Scientist: A methionine on one strand of our target, a lipocalin-like domain-containing protein from Cytophagales, sits beneath the nanobody's CDR3 loop.

The target: MKRTFNTPLHYLASLLLLLSMFTYACGSKEGKVEGVNMLYGTESKMWKTRREEDASGDKVKQSSEQKQEELRFFANGQYVMTSPTESVNGKYTFDQAAKKITLTPDNGNTANTFDVVTLTDDRLTLRSPSGAELQLEAE

The starting nanobody: EVQLVESGGGLVQAGGSLRLFCAASGFTVSRYSFAWLRQAPGKRREWVALINVGGSTKYADSVKDRFTISRDNAKNTVSLQMNSLKPEDTAIYFCARLMMLIDDLWGQGTQVTVSS

This is the structural model for those sequences.
């Protein structure tokens, strides 16, 4: 071994430091995931983008159009997504145990499944398969 | 009426290159995030590449360093440059506009076939 000091001990100490740094980074992305009724409140709830992050955790710039996008969940299992130019309706399912939400548009587009990172009465964070995060806030 | 139309697909030998185009009408590509997705025969559709409004990109591991997504605001297009193509890249490729990271608009797709 190239190190002249108790080589196994140095490796163990270095590994522990790396593990600590990894656990801190992982913990920064965890959040509460409450029940599905937080998505829709009483009958429906509207969500707007507070922040988008790419897969590296860096803030993604939002256009003026993107800042006007709205996502509304309904108690009956429907969602509506609107922008200045479009409105898309669909159905959603929420897997509480897996912490996943699947959105299936009515227009025939492919269903989208997200990890639910955070769900409270006023915060919803979705992670896409690409690793990008969408941090939404309730109206 | 908003629309996306993919083009540029075709038959190419392994190791070759191909460039796909996605033409948008009824809206401006500079204001949205886009993804390329692909669906091979008998497989689920998978994302391939993403470009956000700020120009940051992300790629699936299987295509990283070989594919490049880009946006041309003057032509109102999004494109996918595909280099070092492999037979496993054979698929129908779809361009999708994203609203809140959800593909809300996509085209009919363009076939890419990579022969060995």
């Amino acid at each position: 071994m190239k190190r002249t000091f108790n080589t196994p001990l140095h490796y163990l100490a270095s590994l522990l430091l790396l593990l600590s740094m990894f656990t801190y980074a992982c913990g920064s992305k965890e959040g509460k995931v409450e029940g599905v009724n937080m998505l829709y409140g009483t009958e429906s709830k509207m969500w707007k983008t507070r922040r988008e992050e790419d897969a590296s955790g860096d803030k993604v710039k939002q256009s003026s159009e993107q800042k006007q996008e709205e996502l509304r969940f309904f108690a009956n299992g429907q969602y509506v997504m609107t922008s200045p130019t479009e409105s898309v309706n669909g159905k959603y399912t929420f897997d509480q145990a897996a912490k996943k939400i699947t959105l299936t548009p009515d227009n025939g587009n492919t269903a989208n499944t997200f990890d639910v990172v955070t769900l409270t009465d006023d915060r919803l964070t979705l992670r896409s398969p690409s690793g990008a995060e969408l941090q939404l806030e309730a109206e | 009426e908003v629309q996306l139309v993919e083009s540029g697909g075709g038959l190419v030998q392994a190791g070759g290159s191909l460039r796909l185009f996605c033409a948008a009408s009824g809206f401006t590509v500079s204001r949205y995030s886009f993804a390329w997705l692909r669906q091979a025969p008998g497989k689920r559709r998978e994302w391939v590449a993403l470009i956000n409004v700020g120009g940051s990109t992300k790629y699936a591991d299987s295509v990283k360093d070989r594919f490049t997504i880009s946006r041309d605001n003057a032509k109102n297009t999004v494109s996918l440059q595909m280099n070092s193509l492999k037979p496993e890249d054979t698929a129908i490729y779809f361009c999708a506009r994203l609203m809140m990271l959800i593909d809300d608009l996509w085209g009919q797709g363009t076939q890419v076939t990579v022969s060995s």

Colleague: That is target Met81, part of a hydrophobic patch bordered by acidic residues. Every structure here, and every gain or loss in binding, is computed rather than measured. Edits are always in the binder, and each mutant is compared with the reference, the best design so far.

Scientist: Tyr32 in CDR1 grazes target Glu65 and Glu69, while Ile102 in CDR3 rests on target Met81, Leu103 and Phe114. Would Y32L with I102R be a step backward?

Colleague: Yes, predicted binding worsens sharply, and no reliable pose emerges. Burying a charge may be costly, but neither edit is isolated.

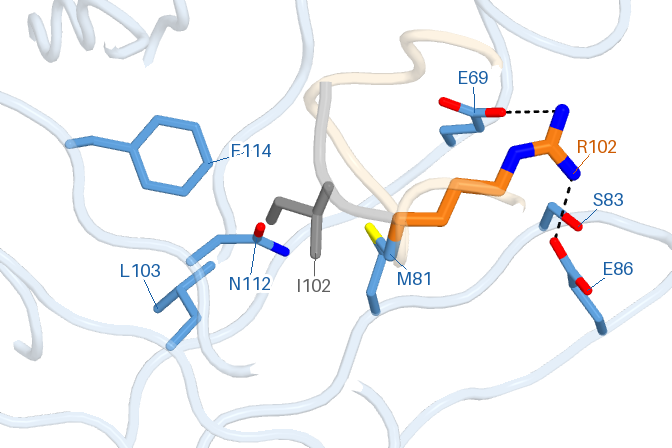
I102R, old side chain gray and new orange, with target residues including Met81, Leu103 and Phe114 in blue. Throughout, dashed lines are the polar contacts of just the one model drawn; a bond that most other predictions lack is treated as absent in the text.

Scientist: Leu101 in CDR3 touches target Glu52, Ala132 and Leu134. What happens to affinity with L101S?

Colleague: Predicted affinity falls. Serine hydrogen-bonds to Glu52, which probably cannot repay the lost hydrophobic contact.

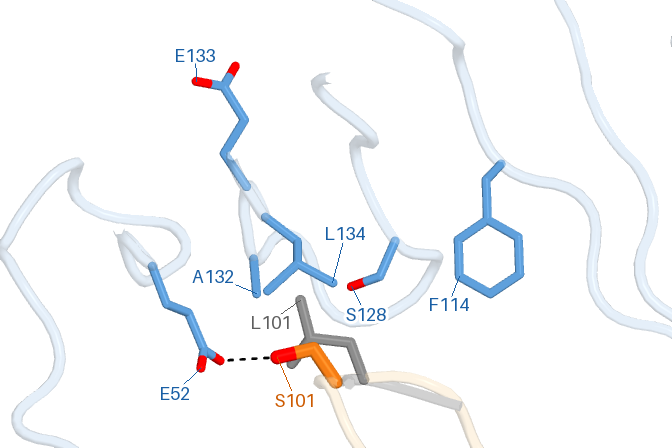
L101S beside target Glu52, Ala132 and Leu134.

Scientist: Arg31 in CDR1 contacts target Ser63 and salt-bridges target Glu65; Ser56 in CDR2 has no lasting partner. Does R31S with S56R do anything to binding?

Colleague: Yes, it strengthens predicted binding, and this becomes the reference. Ser31 keeps a backbone hydrogen bond to Ser63 and hydrogen-bonds to Glu65. Arg56 pairs with target Asp54 and Asp58 and bonds to target Lys59's backbone. Positive charge plausibly suits that loop, though either edit could be responsible.

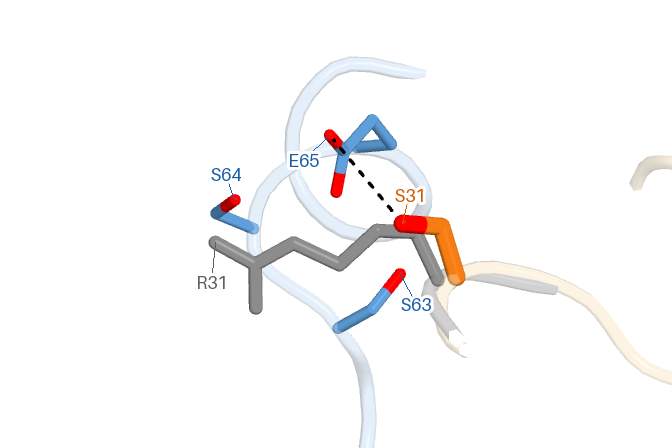
R31S beside target Ser63, Ser64 and Glu65.

Scientist: Gly54 in CDR2 makes no consistent contact. Would G54Q set the binder back?

Colleague: No, it is a predicted step forward, and it is kept. Glutamine lies against target Val60 and Lys61 and hydrogen-bonds to the latter's backbone, probably anchoring CDR2 where glycine offers no side chain.

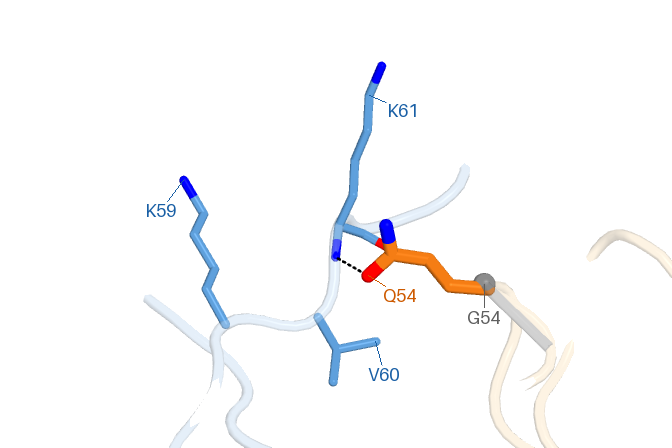
G54Q beside target Lys59, Val60 and Lys61.

Scientist: In CDR1, Tyr32 skims target Glu65 and Glu69, and Ser33 skims target Glu52 and Gln66. How does affinity respond to Y32L with S33A?

Colleague: Computed affinity drops steeply, with no dependable pose. Both mutants carrying Y32L lose their pose, which casts suspicion on it without isolating it.

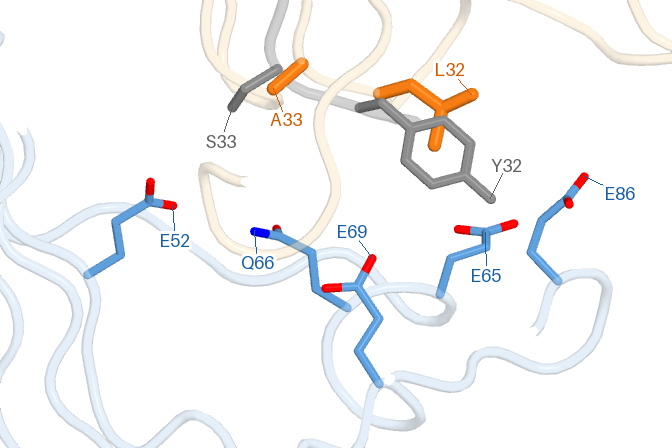
Y32L and S33A near target Glu52, Glu65, Gln66 and Glu69.

Scientist: In CDR3, Ile102 touches target Met81, Leu103, Asn112 and Phe114, and Asp104 sits near the similarly charged target Glu86. Does I102V with D104H affect binding at all?

Colleague: Yes, modelled binding strengthens, and both edits join the reference. Val102 keeps those partners except Leu103. His104 lies against target Tyr79, Met81, Val88 and Pro105, with a backbone hydrogen bond to target Asn107. Trading repulsion for packing is a likely explanation, although the edits are not separated.

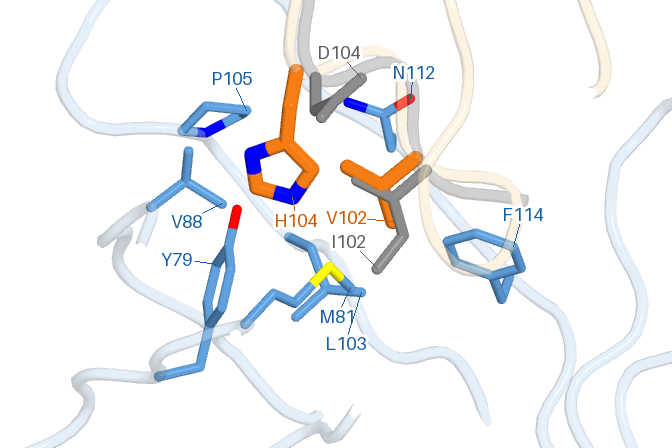
I102V and D104H among target Tyr79, Met81, Val88, Pro105 and Phe114.

Scientist: Binder Ser33 still only brushes target Glu52 and Gln66. Would S33M be a step backward?

Colleague: Yes, a large one in the predictions. Methionine brushes the same residues, so the contacts don't explain it.

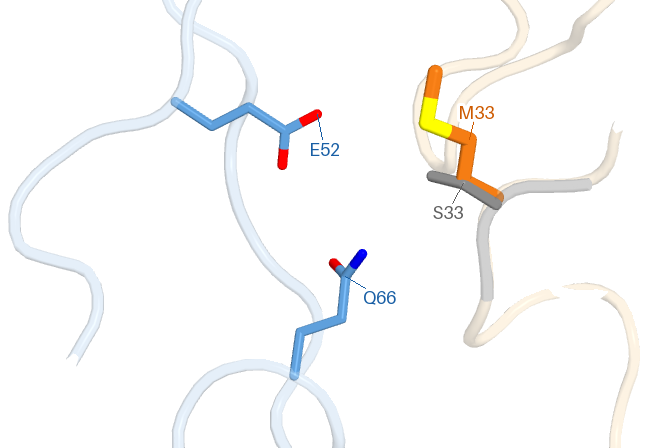
S33M near target Glu52 and Gln66.

Scientist: In CDR2, Val53 touches target Gln66, and Gln54 holds target Val60 and Lys61. What happens to affinity with V53L and Q54V?

Colleague: It is predicted to fall. Leu53 meets target Lys61, Gln62 and Ser63, while Val54 touches only Lys61. Valine's side chain cannot replace glutamine's hydrogen bond, which may contribute.

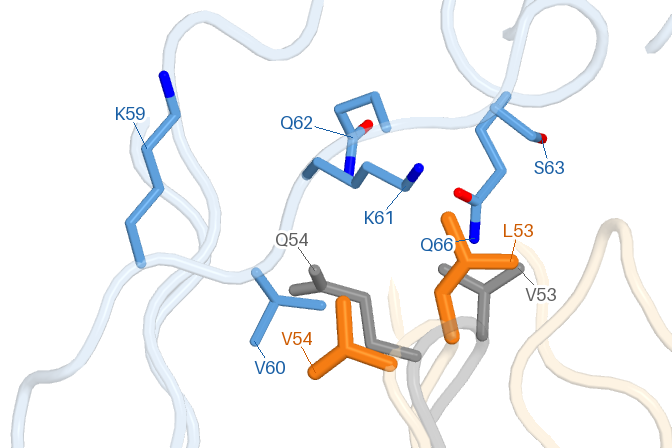
V53L and Q54V beside target Val60, Lys61, Gln62, Ser63 and Gln66.

Scientist: Binder Tyr32 now leans on target Glu65, and Leu50 in CDR2 hardly reaches target Ser130. Does Y32E with L50S change binding?

Colleague: Yes, it greatly weakens predicted binding. Ser50 remains marginal, while Glu32 sits near target Glu69, so repulsion is a plausible contributor.

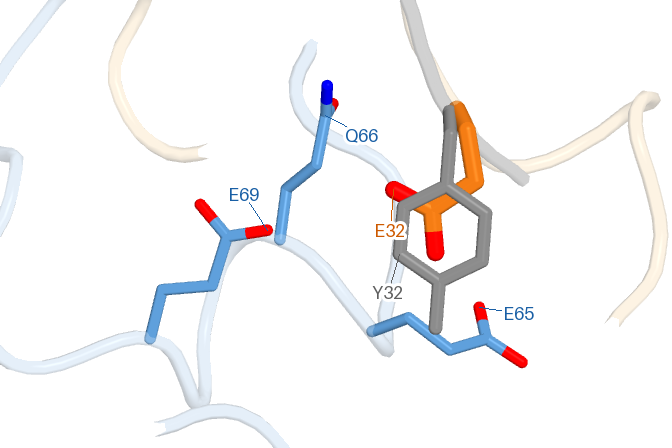
Y32E near target Glu65, Gln66 and Glu69.

Scientist: Binder Val102 rests on target Met81, Asn112 and Phe114. Would V102N be a setback?

Colleague: Yes, modelled binding is much worse, and the pose shifts. Asparagine hydrogen-bonds to Asn112 but leaves Met81 and Phe114, suggesting this position needs a nonpolar side chain.

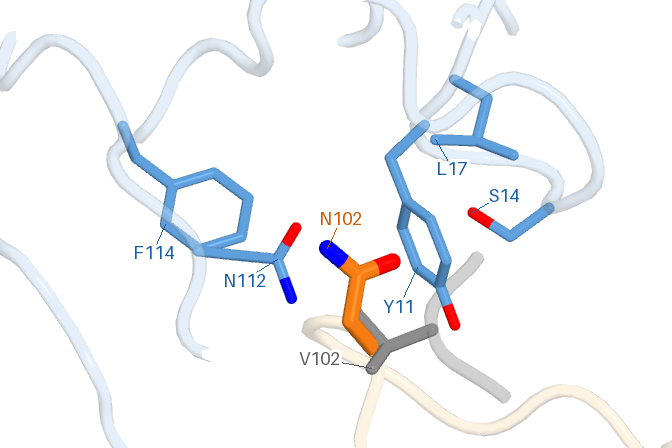
V102N, with the old binder laid onto the new pose, near target Tyr11, Leu17, Asn112 and Phe114.

Scientist: Met100 in CDR3 nestles among target Lys48, Glu69, Glu70, Leu71, Met81 and Leu134, and its neighbour Leu101 touches target Phe114 and Ala132. Where does affinity go with M100Q and L101M?

Colleague: Far down in the predictions, leaving no trustworthy pose. A polar amide may suit methionine's partly greasy niche poorly, though L101M could share the blame.

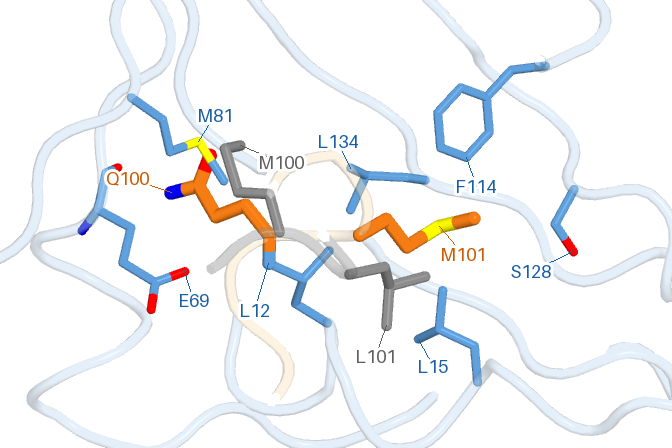
M100Q and L101M near target Glu69, Met81, Phe114 and Leu134.

Scientist: Binder Gln54 bonds to target Lys61's backbone, and binder His104 covers target Tyr79, Met81, Val88 and Pro105. Does Q54L with H104Y do anything?

Colleague: Yes, it weakens computed binding. Leu54 keeps only target Val60. Tyr104 hydrogen-bonds to target Glu86 but gives up Tyr79, Met81 and Pro105. Losses at either position could matter.

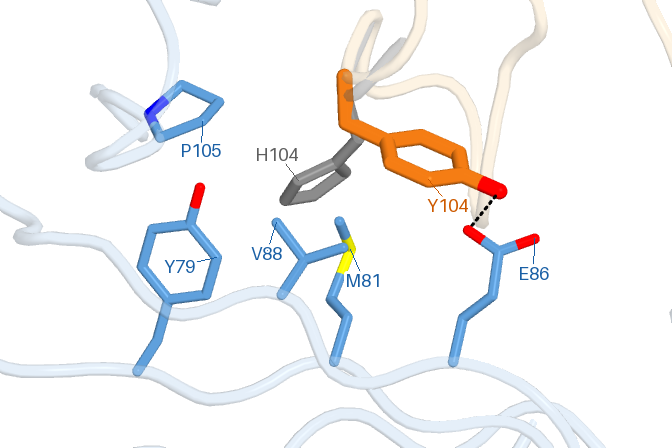
H104Y among target Tyr79, Met81, Glu86, Val88 and Pro105.

Scientist: Binder Val53 touches target Gln66, and Met99 in CDR3 lies across target Glu69, Met81 and Glu86. Would V53Y with M99I be a step backward?

Colleague: Yes, binding is expected to worsen. Tyr53 meets target Lys61, Gln62 and Ser63, and Ile99 swaps Glu86 for target Ser83. Binder His104 loses target Pro105 and Asn107, so the new shapes may unsettle CDR3.

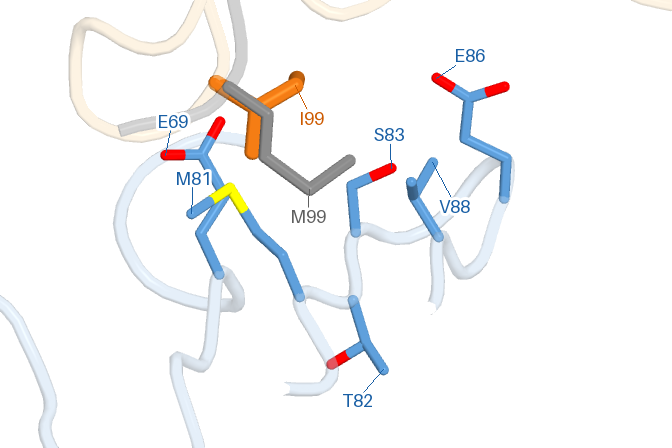
M99I beside target Glu69, Met81, Ser83 and Glu86.

Scientist: Binder Ser31 hydrogen-bonds to target Ser63 and Glu65, and Asn52 in CDR2 touches target Val60. What happens to affinity with S31L and N52F?

Colleague: Predicted affinity falls sharply. Leu31 loses Glu65, while Phe52 adds target Glu52, Asp54 and Ala132. The lost hydrogen bond may hurt, as may a nonpolar ring against carboxylates.

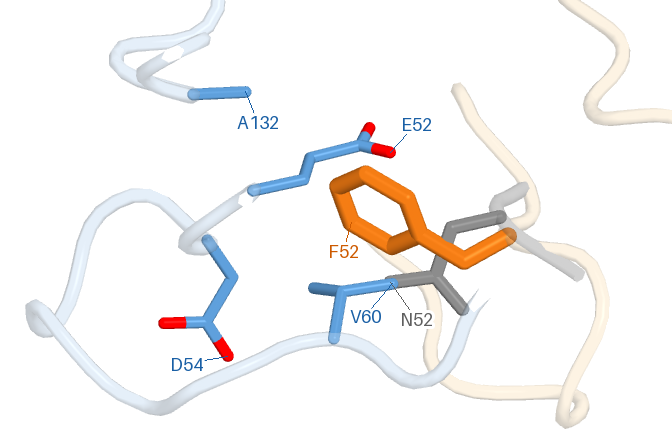
N52F among target Glu52, Asp54, Val60 and Ala132.

Scientist: Binder Tyr32 leans on target Glu65. Does Y32R alone alter binding?

Colleague: Yes, modelled binding weakens, despite salt bridges to target Glu65 and Glu86. Since the leucine and glutamate mutants also lose, tyrosine's ring may matter more than charge.

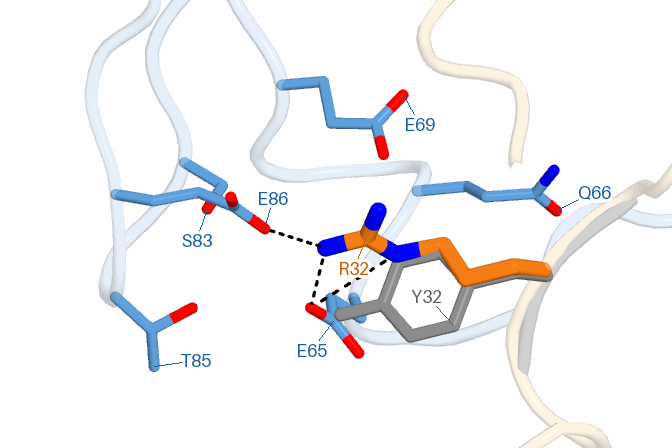
Y32R near target Glu65, Glu69 and Glu86.

Scientist: Binder Leu50 grazes target Ser130, and binder Val102 sits on target Met81, Asn112 and Phe114. Would L50D with V102M lose ground?

Colleague: Yes, predicted binding worsens. Asp50 hydrogen-bonds to Ser130 and Met102 adds target Leu103, but binder Trp47, Met99 and Met100 each lose a partner. The added charge or length may disturb their seating.

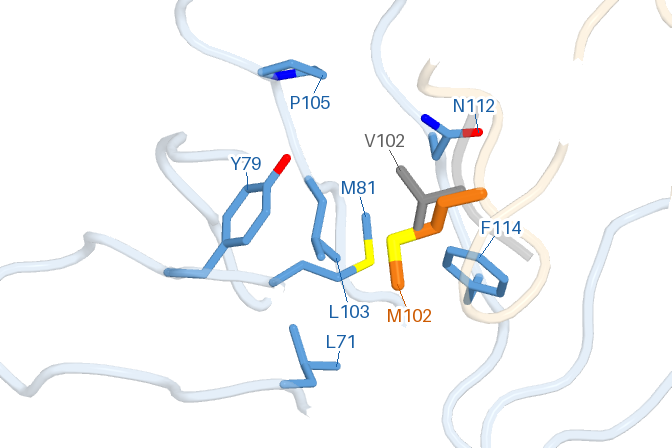
V102M among target Met81, Leu103, Asn112 and Phe114.

Scientist: Binder Val53 rests against target Gln66. What happens to affinity with V53L alone?

Colleague: Computed affinity falls steeply. Leucine only skims target Lys61, Ser63 and Gln66, and binder Ser31 and Tyr32 lose target Glu65. Extra bulk may displace CDR1, though why the loss is milder alongside Q54V is unclear.

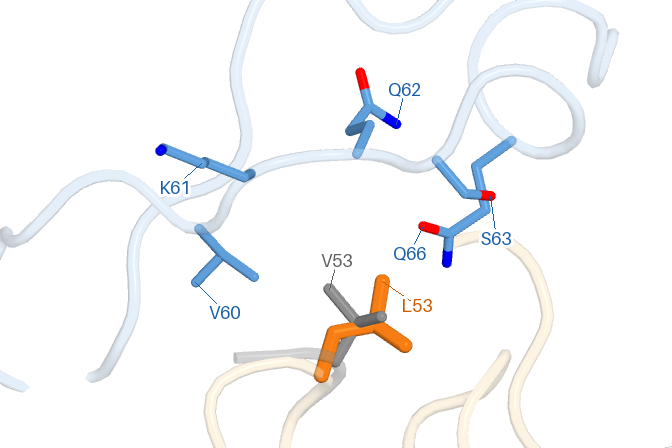
V53L near target Lys61, Ser63 and Gln66.

Scientist: Which design comes out best overall?

Colleague: The one carrying R31S, G54Q, S56R, I102V and D104H, predicted to bind far better than the start, with a confidently modelled interface: EVQLVESGGGLVQAGGSLRLFCAASGFTVSSYSFAWLRQAPGKRREWVALINVQGRTKYADSVKDRFTISRDNAKNTVSLQMNSLKPEDTAIYFCARLMMLVDHLWGQGTQVTVSS

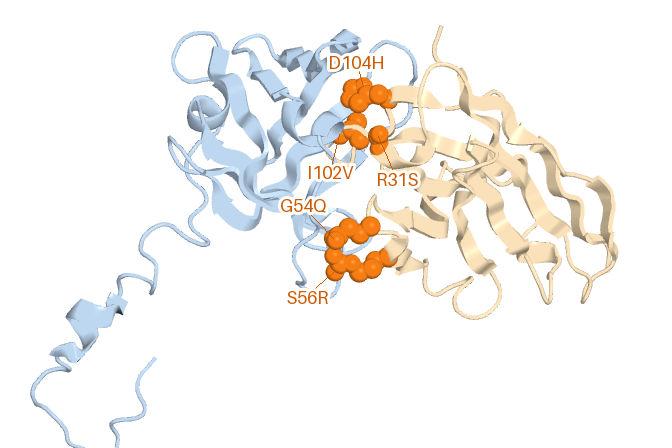
The final complex, target pale blue and binder pale orange, with side chains that differ from the start as orange spheres.

Scientist: So what does this target want from a binder?

Colleague: The predictions favor a hydrophobic CDR3, with Met99, Met100, Leu101 and Val102 covering the patch around target Met81 and Phe114, and binder His104 extending that cover. At the rim, they favor polar partners: binder Ser31 for target Glu65, binder Gln54 for target Lys61's backbone, and binder Arg56 and Arg97 for target Asp54 and Glu86, respectively.

They also favor keeping the binder's aromatic Tyr32, small Ser33 and compact Val53. They disfavor polar side chains at binder positions 101 and 102 and extra bulk at 33 or 53, and they suggest that a new hydrogen bond or salt bridge seldom repays lost packing here.